Engineer: A tryptophan sits in a loop at the binding site of our target, the MmcB family DNA repair protein from Rhodobacterales. The binder is an 84-residue minibinder.

Target: MNNLSLKLQAGQLLARGVCRHLLTHNFTSLEEFTPERGKRVDVMAIGPKGEIWVIECKSGREDFRSDHKWRGYLEWCNRFFWAVDDMFPLELLPEDTGLIIADSYGAEVV

Starting design: RRRRRRRLRFLRYLARLMPLVSFLREQGLEIDEDEINAAFEIDDDDEFDEAIQELMRRLARRLGDSGGELSESQAAVIERLLRR

Folding the sequences together gives this model.
Amino acid sequence: MNNLSLKLQAGQLLARGVCRHLLTHNFTSLEEFTPERGKRVDVMAIGPKGEIWVIECKSGREDFRSDHKWRGYLEWCNRFFWAVDDMFPLELLPEDTGLIIADSYGAEVV
Amino acid sequence: RRRRRRRLRFLRYLARLMPLVSFLREQGLEIDEDEINAAFEIDDDDEFDEAIQELMRRLARRLGDSGGELSESQAAVIERLLRR
Repeated sequence: MNNLSLKLQAGQLLARGVCRHLLTHNFTSLEEFTPERGKRVDVMAIGPKGEIWVIECKSGREDFRSDHKWRGYLEWCNRFFWAVDDMFPLELLPEDTGLIIADSYGAEVV
Repeated sequence: RRRRRRRLRFLRYLARLMPLVSFLREQGLEIDEDEINAAFEIDDDDEFDEAIQELMRRLARRLGDSGGELSESQAAVIERLLRR
């Protein structure tokens, strides 16, 4: 079984739902965007008033031992969000970060 | 310093690039994320400036060649980017 491939596919579906939702609110988004060498964000989006969102998509059951990497993304955005499905254990997410519940078709900012 | 100045360049360039991305998508044209990422991965400030300007000119050319209707403001952006 290829667990990495399954995680990439699930995360890509979350990003798709996020981007579809943001488009209806006049955001323009890029998936798997590199703001500088060595950094890759799942979604970078800019809103109609110029606000920049970074969204990291988590497909579940992952160990957050590397979750401190997201702090480096904060300098590239005005707001930072986790995008997860409705089965994700929310207690694993850091406090004071944004939250989006998504699937492959859409999303809801919480 | 250089980090702060790079971040300001990033913000300015992203804000100017994303409308072109939106316009291309409205015309049904695909966006090559690798092309965009390659420009933003450039560490040297002068090379970064040049790569972003060339990227924007390429995107504007594709938009202008698409045959779709453009607003006056969209056409002005394209004209400015493609002027020497």

How do they meet?

Analyst: All structures and outcomes here are computed, and none has been checked by experiment. The binder's first helix runs from that tryptophan, target W76, across strands bearing I52, M44, I46 and T28. Its second helix lies along the target loop from E32 to R37.

Engineer: What does L14V/M18F/E50R do?

Analyst: It is predicted to be neutral, so the working design stays. On the first helix, V14 trades target M44 and I52 for I46, while F18 keeps methionine's contacts and adds M44. The larger side chain may compensate for the smaller. Position 50, on the third helix, makes no lasting contact either way, and binder R7 loses its hydrogen bond to the target E75 backbone.

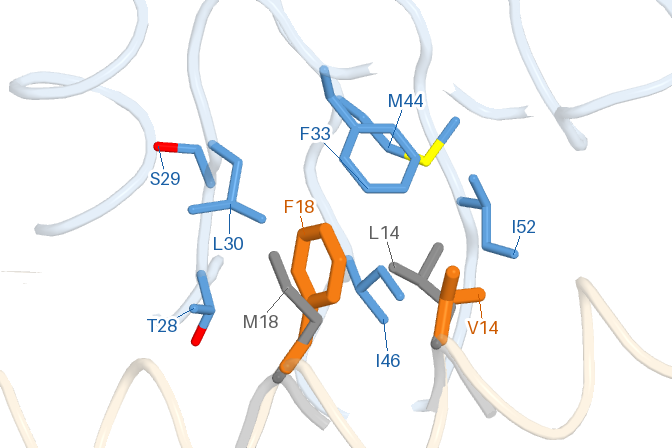
M18F and L14V near target L30, M44, I46 and I52, with old side chains gray, new ones orange and target residues blue. Throughout, dashed lines are the polar contacts of just the one model drawn; the description keeps to bonds found in a majority of the models.

Engineer: And A15M/M18R/R25V?

Analyst: That mutant is computed to be strongly unfavorable, with no reliable pose. Binder A15 only grazes target I46, but M18 covers T28, S29, L30 and I46, a largely nonpolar patch that probably suits a charge poorly. Valine also cannot make binder R25's hydrogen bond to the target S29 backbone. The individual effects can't be separated.

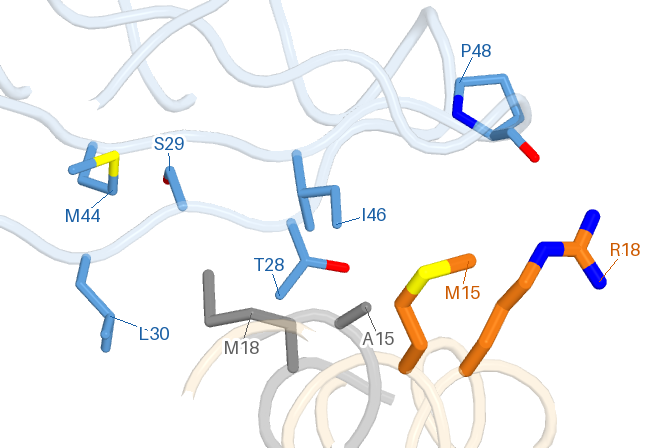
A15M and M18R overlaid on the earlier pose, near target T28, L30 and I46.

Engineer: How about R3P/R7K/M18V?

Analyst: It is predicted to destabilize the complex severely. P3 gives up arginine's salt bridges to target E36 and E75, though K7 keeps the backbone bond to E75. The shorter V18 no longer reaches target S29 or L30. Binder L14 slips from target I52 to I46, and binder S22 and I36 lose their contacts, so the damage may be spread out.

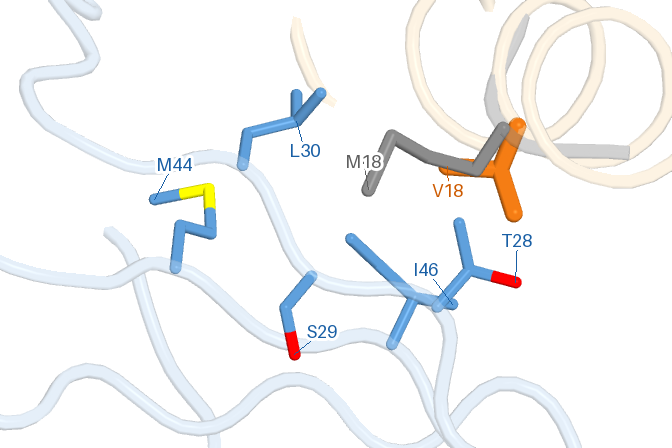
M18V beside target T28, S29, L30 and I46.

Engineer: What happens with L14H?

Analyst: The change is predicted to be highly deleterious. Leucine rests against target M44 and I52, whereas histidine yields no dependable pose. A polar ring is probably a poor match for those greasy side chains.

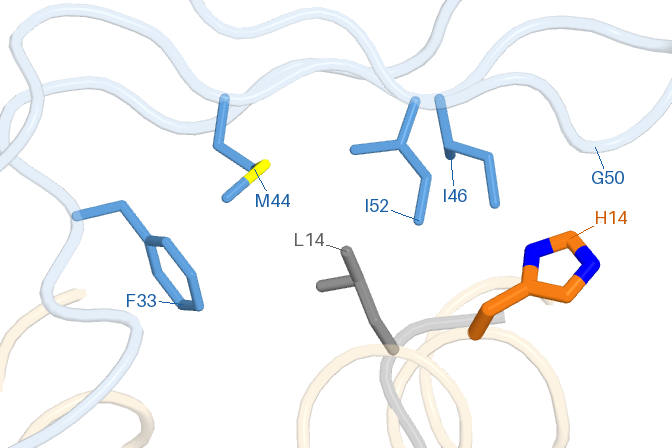
L14H overlaid on the earlier pose, near target M44 and I52.

Engineer: And M18N/V21I/E33T?

Analyst: This one is computed to be very unfavorable, and its placement is uncertain. Binder V21 touches target T28, and binder E33, on the second helix, only brushes target E31. I suspect the short, polar N18, which is ill-suited to covering target L30 and I46, but it isn't isolated.

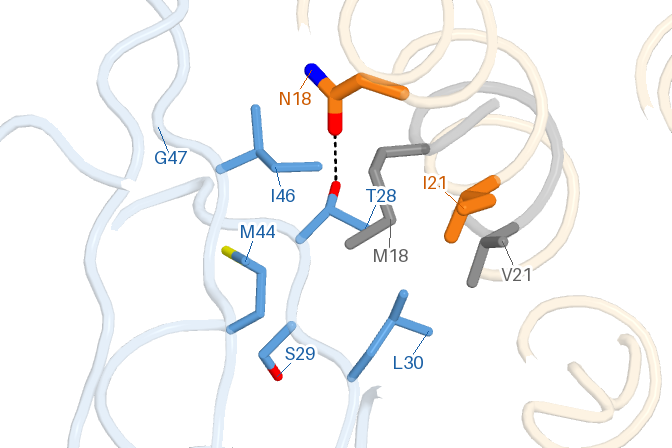
M18N and V21I near target T28, L30 and I46.

Engineer: What does R7L give?

Analyst: A large predicted destabilization, with no trustworthy pose. Arginine lies against target E75 and donates a hydrogen bond to its backbone, while leucine has neither a donor nor a charge. The first mutant loses that bond without a net penalty, so a long, positive side chain beside the glutamate may matter more than the bond itself.

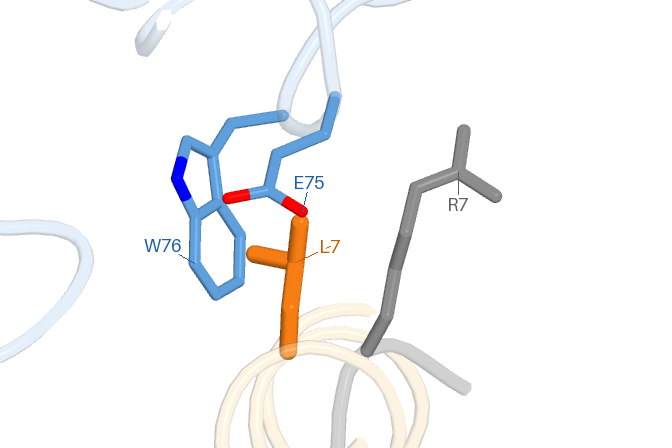
R7L overlaid on the earlier pose, beside target E75 and W76.

Engineer: How does F40L fare?

Analyst: It is predicted to be strongly deleterious, leaving the binder's position unresolved. F40, on the second helix, meets target F33 ring to ring. Leucine is also hydrophobic, so the size or shape of the phenyl ring seems to count.

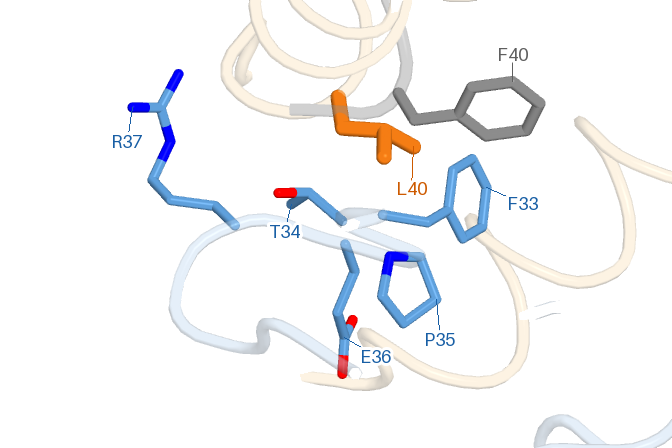
F40L overlaid on the earlier pose, beside target F33 and P35.

Engineer: And L14F/E33W/F40T?

Analyst: The combination is computed to be highly unfavorable, and no convincing complex forms. Threonine removes the ring facing target F33, which could be enough given F40L. F14 might crowd target M44 and I52, and W33 adds bulk near target E31, but neither effect can be singled out.

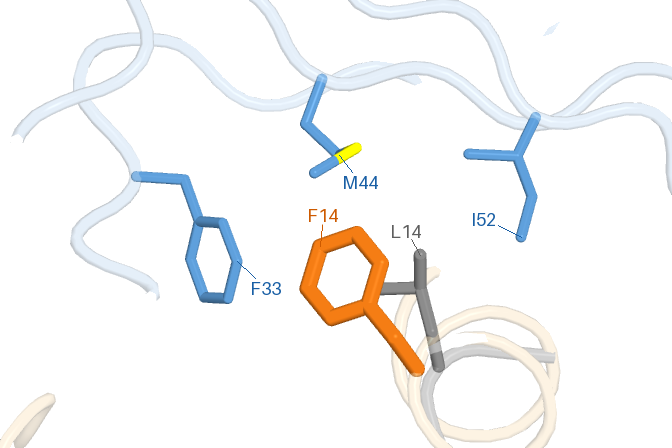
L14F among target F33, M44 and I52.

Engineer: What about N37F?

Analyst: It is predicted to destabilize the complex greatly, with no credible pose. Binder N37, on the second helix, hydrogen-bonds to the backbone of target E32 and T34 while nestling against F33 and T34. A phenyl ring cannot make those bonds and may be too bulky.

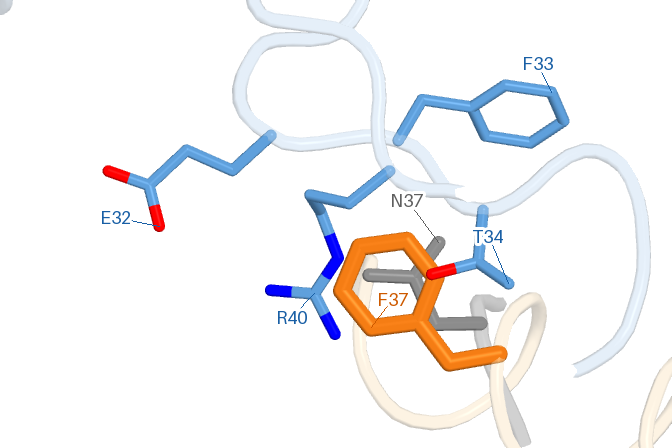
N37F overlaid on the earlier pose, near target E32, F33 and T34.

Engineer: And S22V/R25L/F40M?

Analyst: Strongly deleterious, by the prediction, and the docking is uncertain. V22 adds bulk where serine touches target T28, L25 cannot bond to the target S29 backbone, and M40 takes away the aromatic partner of target F33. Any of these could contribute.

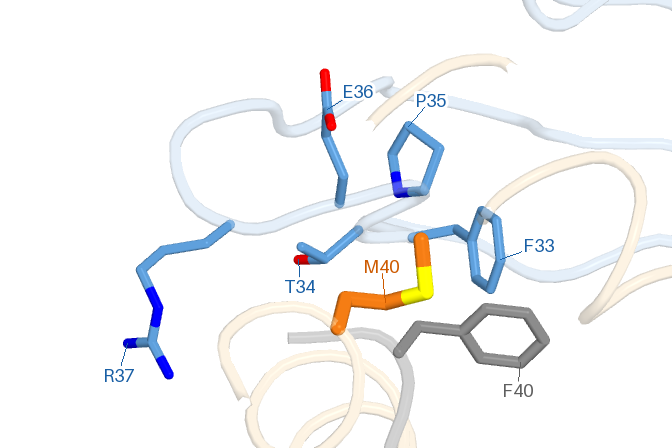
F40M overlaid on the earlier pose, beside target F33 and P35.

Engineer: How does R7K/F10L/E41F come out?

Analyst: It is computed to be very unfavorable and has no settled pose. Binder F10 sits among target F33, P35 and W76, a cluster of rings that leucine may fill less well. Binder E41 contacts target T34 and R37, where phenylalanine would remove a negative charge beside the arginine. K7 can still bond to target E75, as seen earlier, but that doesn't clear it.

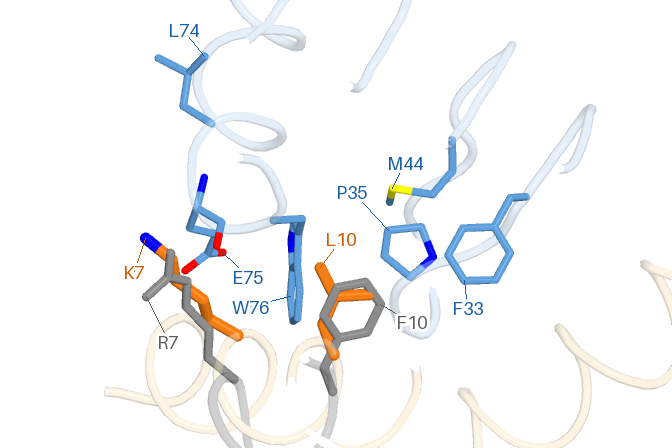
F10L and R7K overlaid on the earlier pose, near target F33, P35, E75 and W76.

Engineer: What does L11F do?

Analyst: It is predicted to be beneficial, and the mutant becomes the working design. On the first helix, L11 only skims target I52, whereas F11 sits against both I52 and W76. The larger ring appears to cover hydrophobic surface that leucine leaves open.

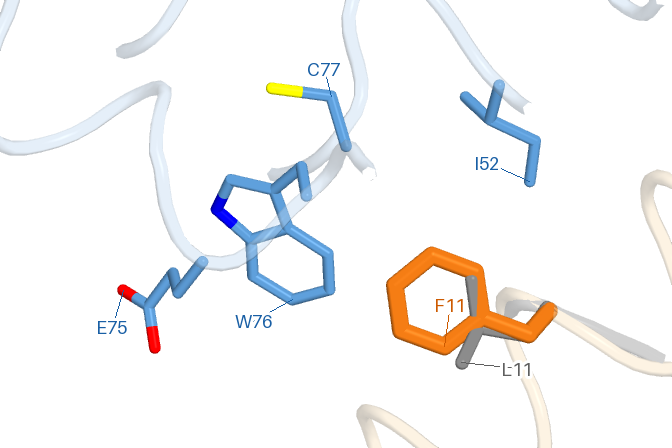
L11F near target I52, W76 and C77.

Engineer: And F11M/S22Y/F40Y?

Analyst: That is predicted to destabilize the complex substantially. M11 keeps target I52 but loses W76, which may be part of the cost. Y22 still touches target T28, and Y40 keeps target F33 and adds P35, so the contacts alone don't explain so large a drop.

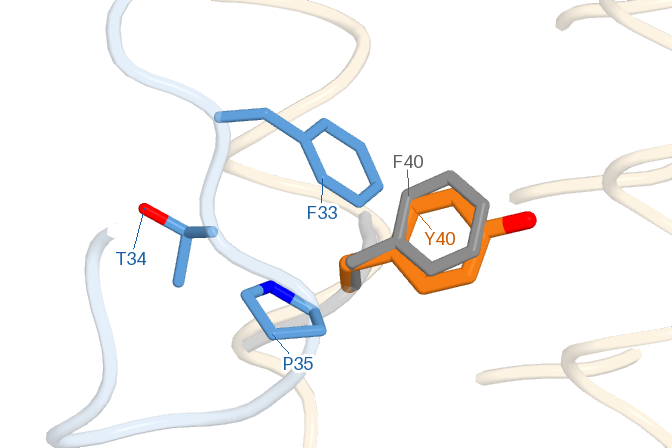
F40Y beside target F33, T34 and P35.

Engineer: What about L14V/S22A/I78V?

Analyst: It is computed to be favorable, and all three changes carry forward with F11. V14 retains target M44 and I52, A22 retains T28, and position 78, on the fourth helix, has no steady contact before or after. Binder F11 now also reaches target C77, and binder M18 reaches M44. Smaller side chains may let the first helix settle closer, though no one change can be credited.

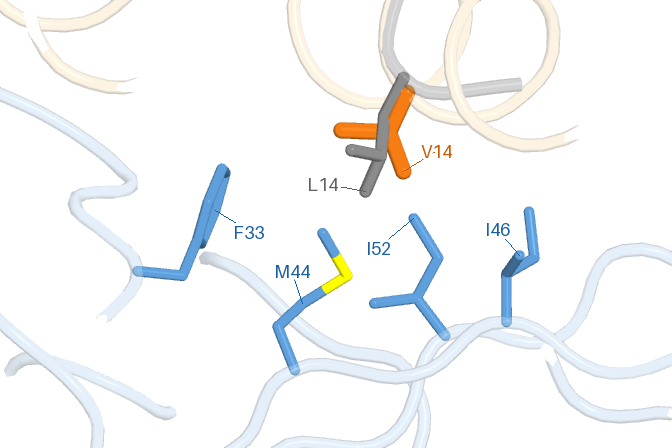
L14V among target M44, I46 and I52.

Engineer: How does R6Q/F11M/N37H compare?

Analyst: It is predicted to be severely deleterious. Q6 loses arginine's faint contact with target W76, while M11 this time keeps all of phenylalanine's partners. H37 holds the backbone bond to target T34 but loses E32 and F33, leaning toward target E36 and R37 instead. The pose shifts: binder V14 moves from target M44 to I46, and binder V21 and A22 leave T28. Histidine is a plausible cause, though not an isolated one.

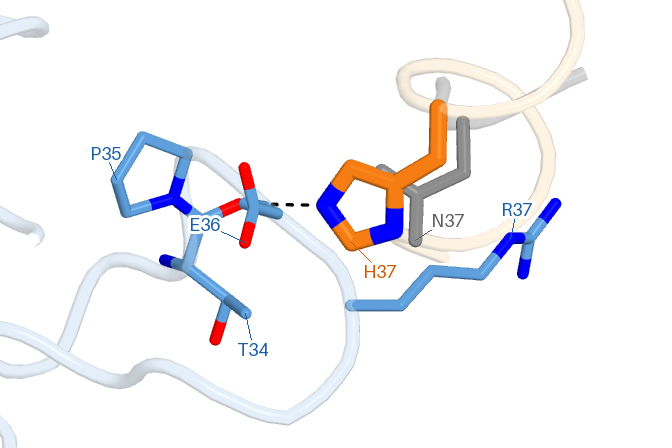
N37H near target T34, E36 and R37, with the old binder overlaid on the new pose.

Engineer: And F11G?

Analyst: The change is computed to be unfavorable. Glycine loses target W76 and C77 and hardly reaches I52, while binder R7 swaps its backbone bond for a salt bridge with target E75. The cost probably reflects lost hydrophobic cover, and perhaps glycine's weak preference for helices.

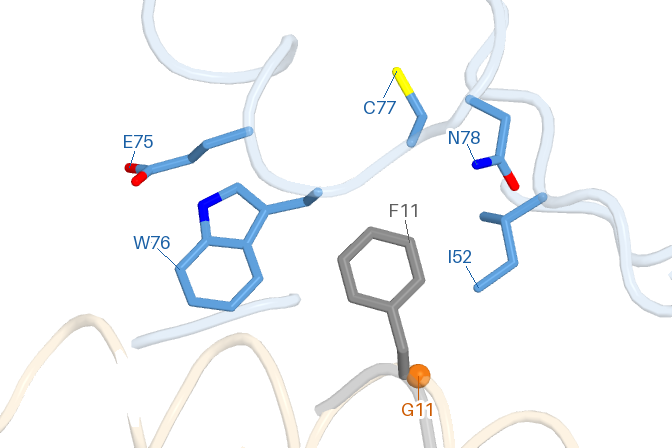
F11G near target I52, W76 and C77.

Engineer: What happens with N37G?

Analyst: It is predicted to destabilize the complex sharply, with no pose to rely on. Glycine cannot make asparagine's side-chain bonds to the backbone of target E32 and T34. Since it adds no bulk, crowding cannot be the whole story here, and those bonds probably matter.

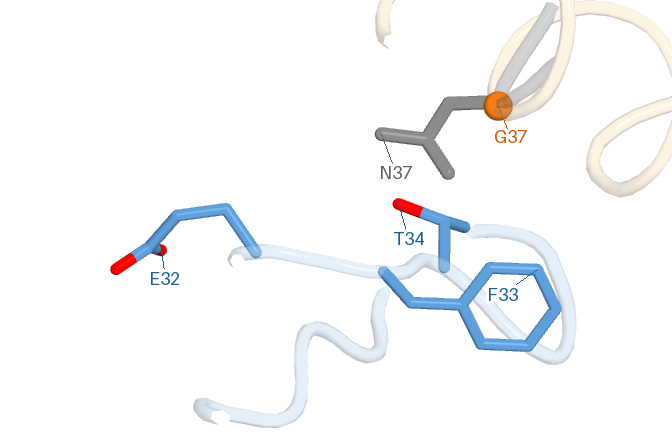
N37G overlaid on the earlier pose, beside target E32, F33 and T34.

Engineer: Which design is best overall?

Analyst: The one carrying L11F/L14V/S22A/I78V. It is predicted to be beneficial relative to the start, and its interface is modelled with confidence.

Final design: RRRRRRRLRFFRYVARLMPLVAFLREQGLEIDEDEINAAFEIDDDDEFDEAIQELMRRLARRLGDSGGELSESQAAVVERLLRR

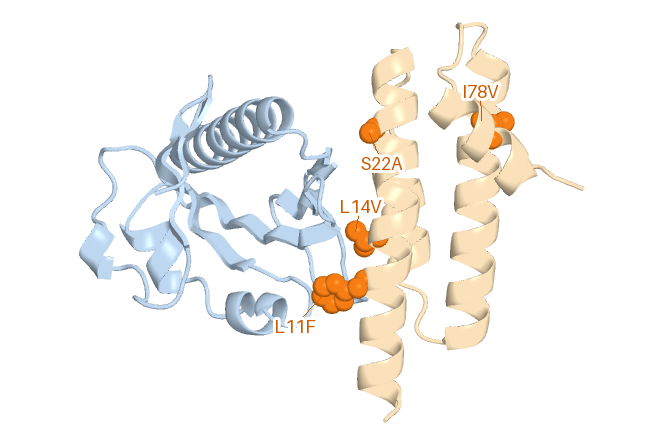
The final complex, with the target pale blue, the binder pale orange and side chains that differ from the start as orange spheres.

Engineer: So what does this target want from a binder?

Analyst: On the binder's first helix, the predictions favor a hydrophobic stripe: phenylalanine at 11 against target I52, W76 and C77, valine or leucine at 14 against M44 and I52, and a large nonpolar residue such as methionine at 18, across L30 and I46. They also favor keeping arginine at 7, beside target E75. On the second helix, they favor asparagine at 37, bonding to the target's loop backbone, and phenylalanine at 40, facing target F33.

Binder R3, F10, R25, E41 and small residues at 21 and 22 also belong to the favored interface, though their changes come only in combinations. Binder I36 against target L30 and F33, and the salt bridge from binder D43 to target R37, are untested. The predictions argue against polar or charged residues in the hydrophobic stripe, emptying position 11, and replacing binder R7, N37 or F40.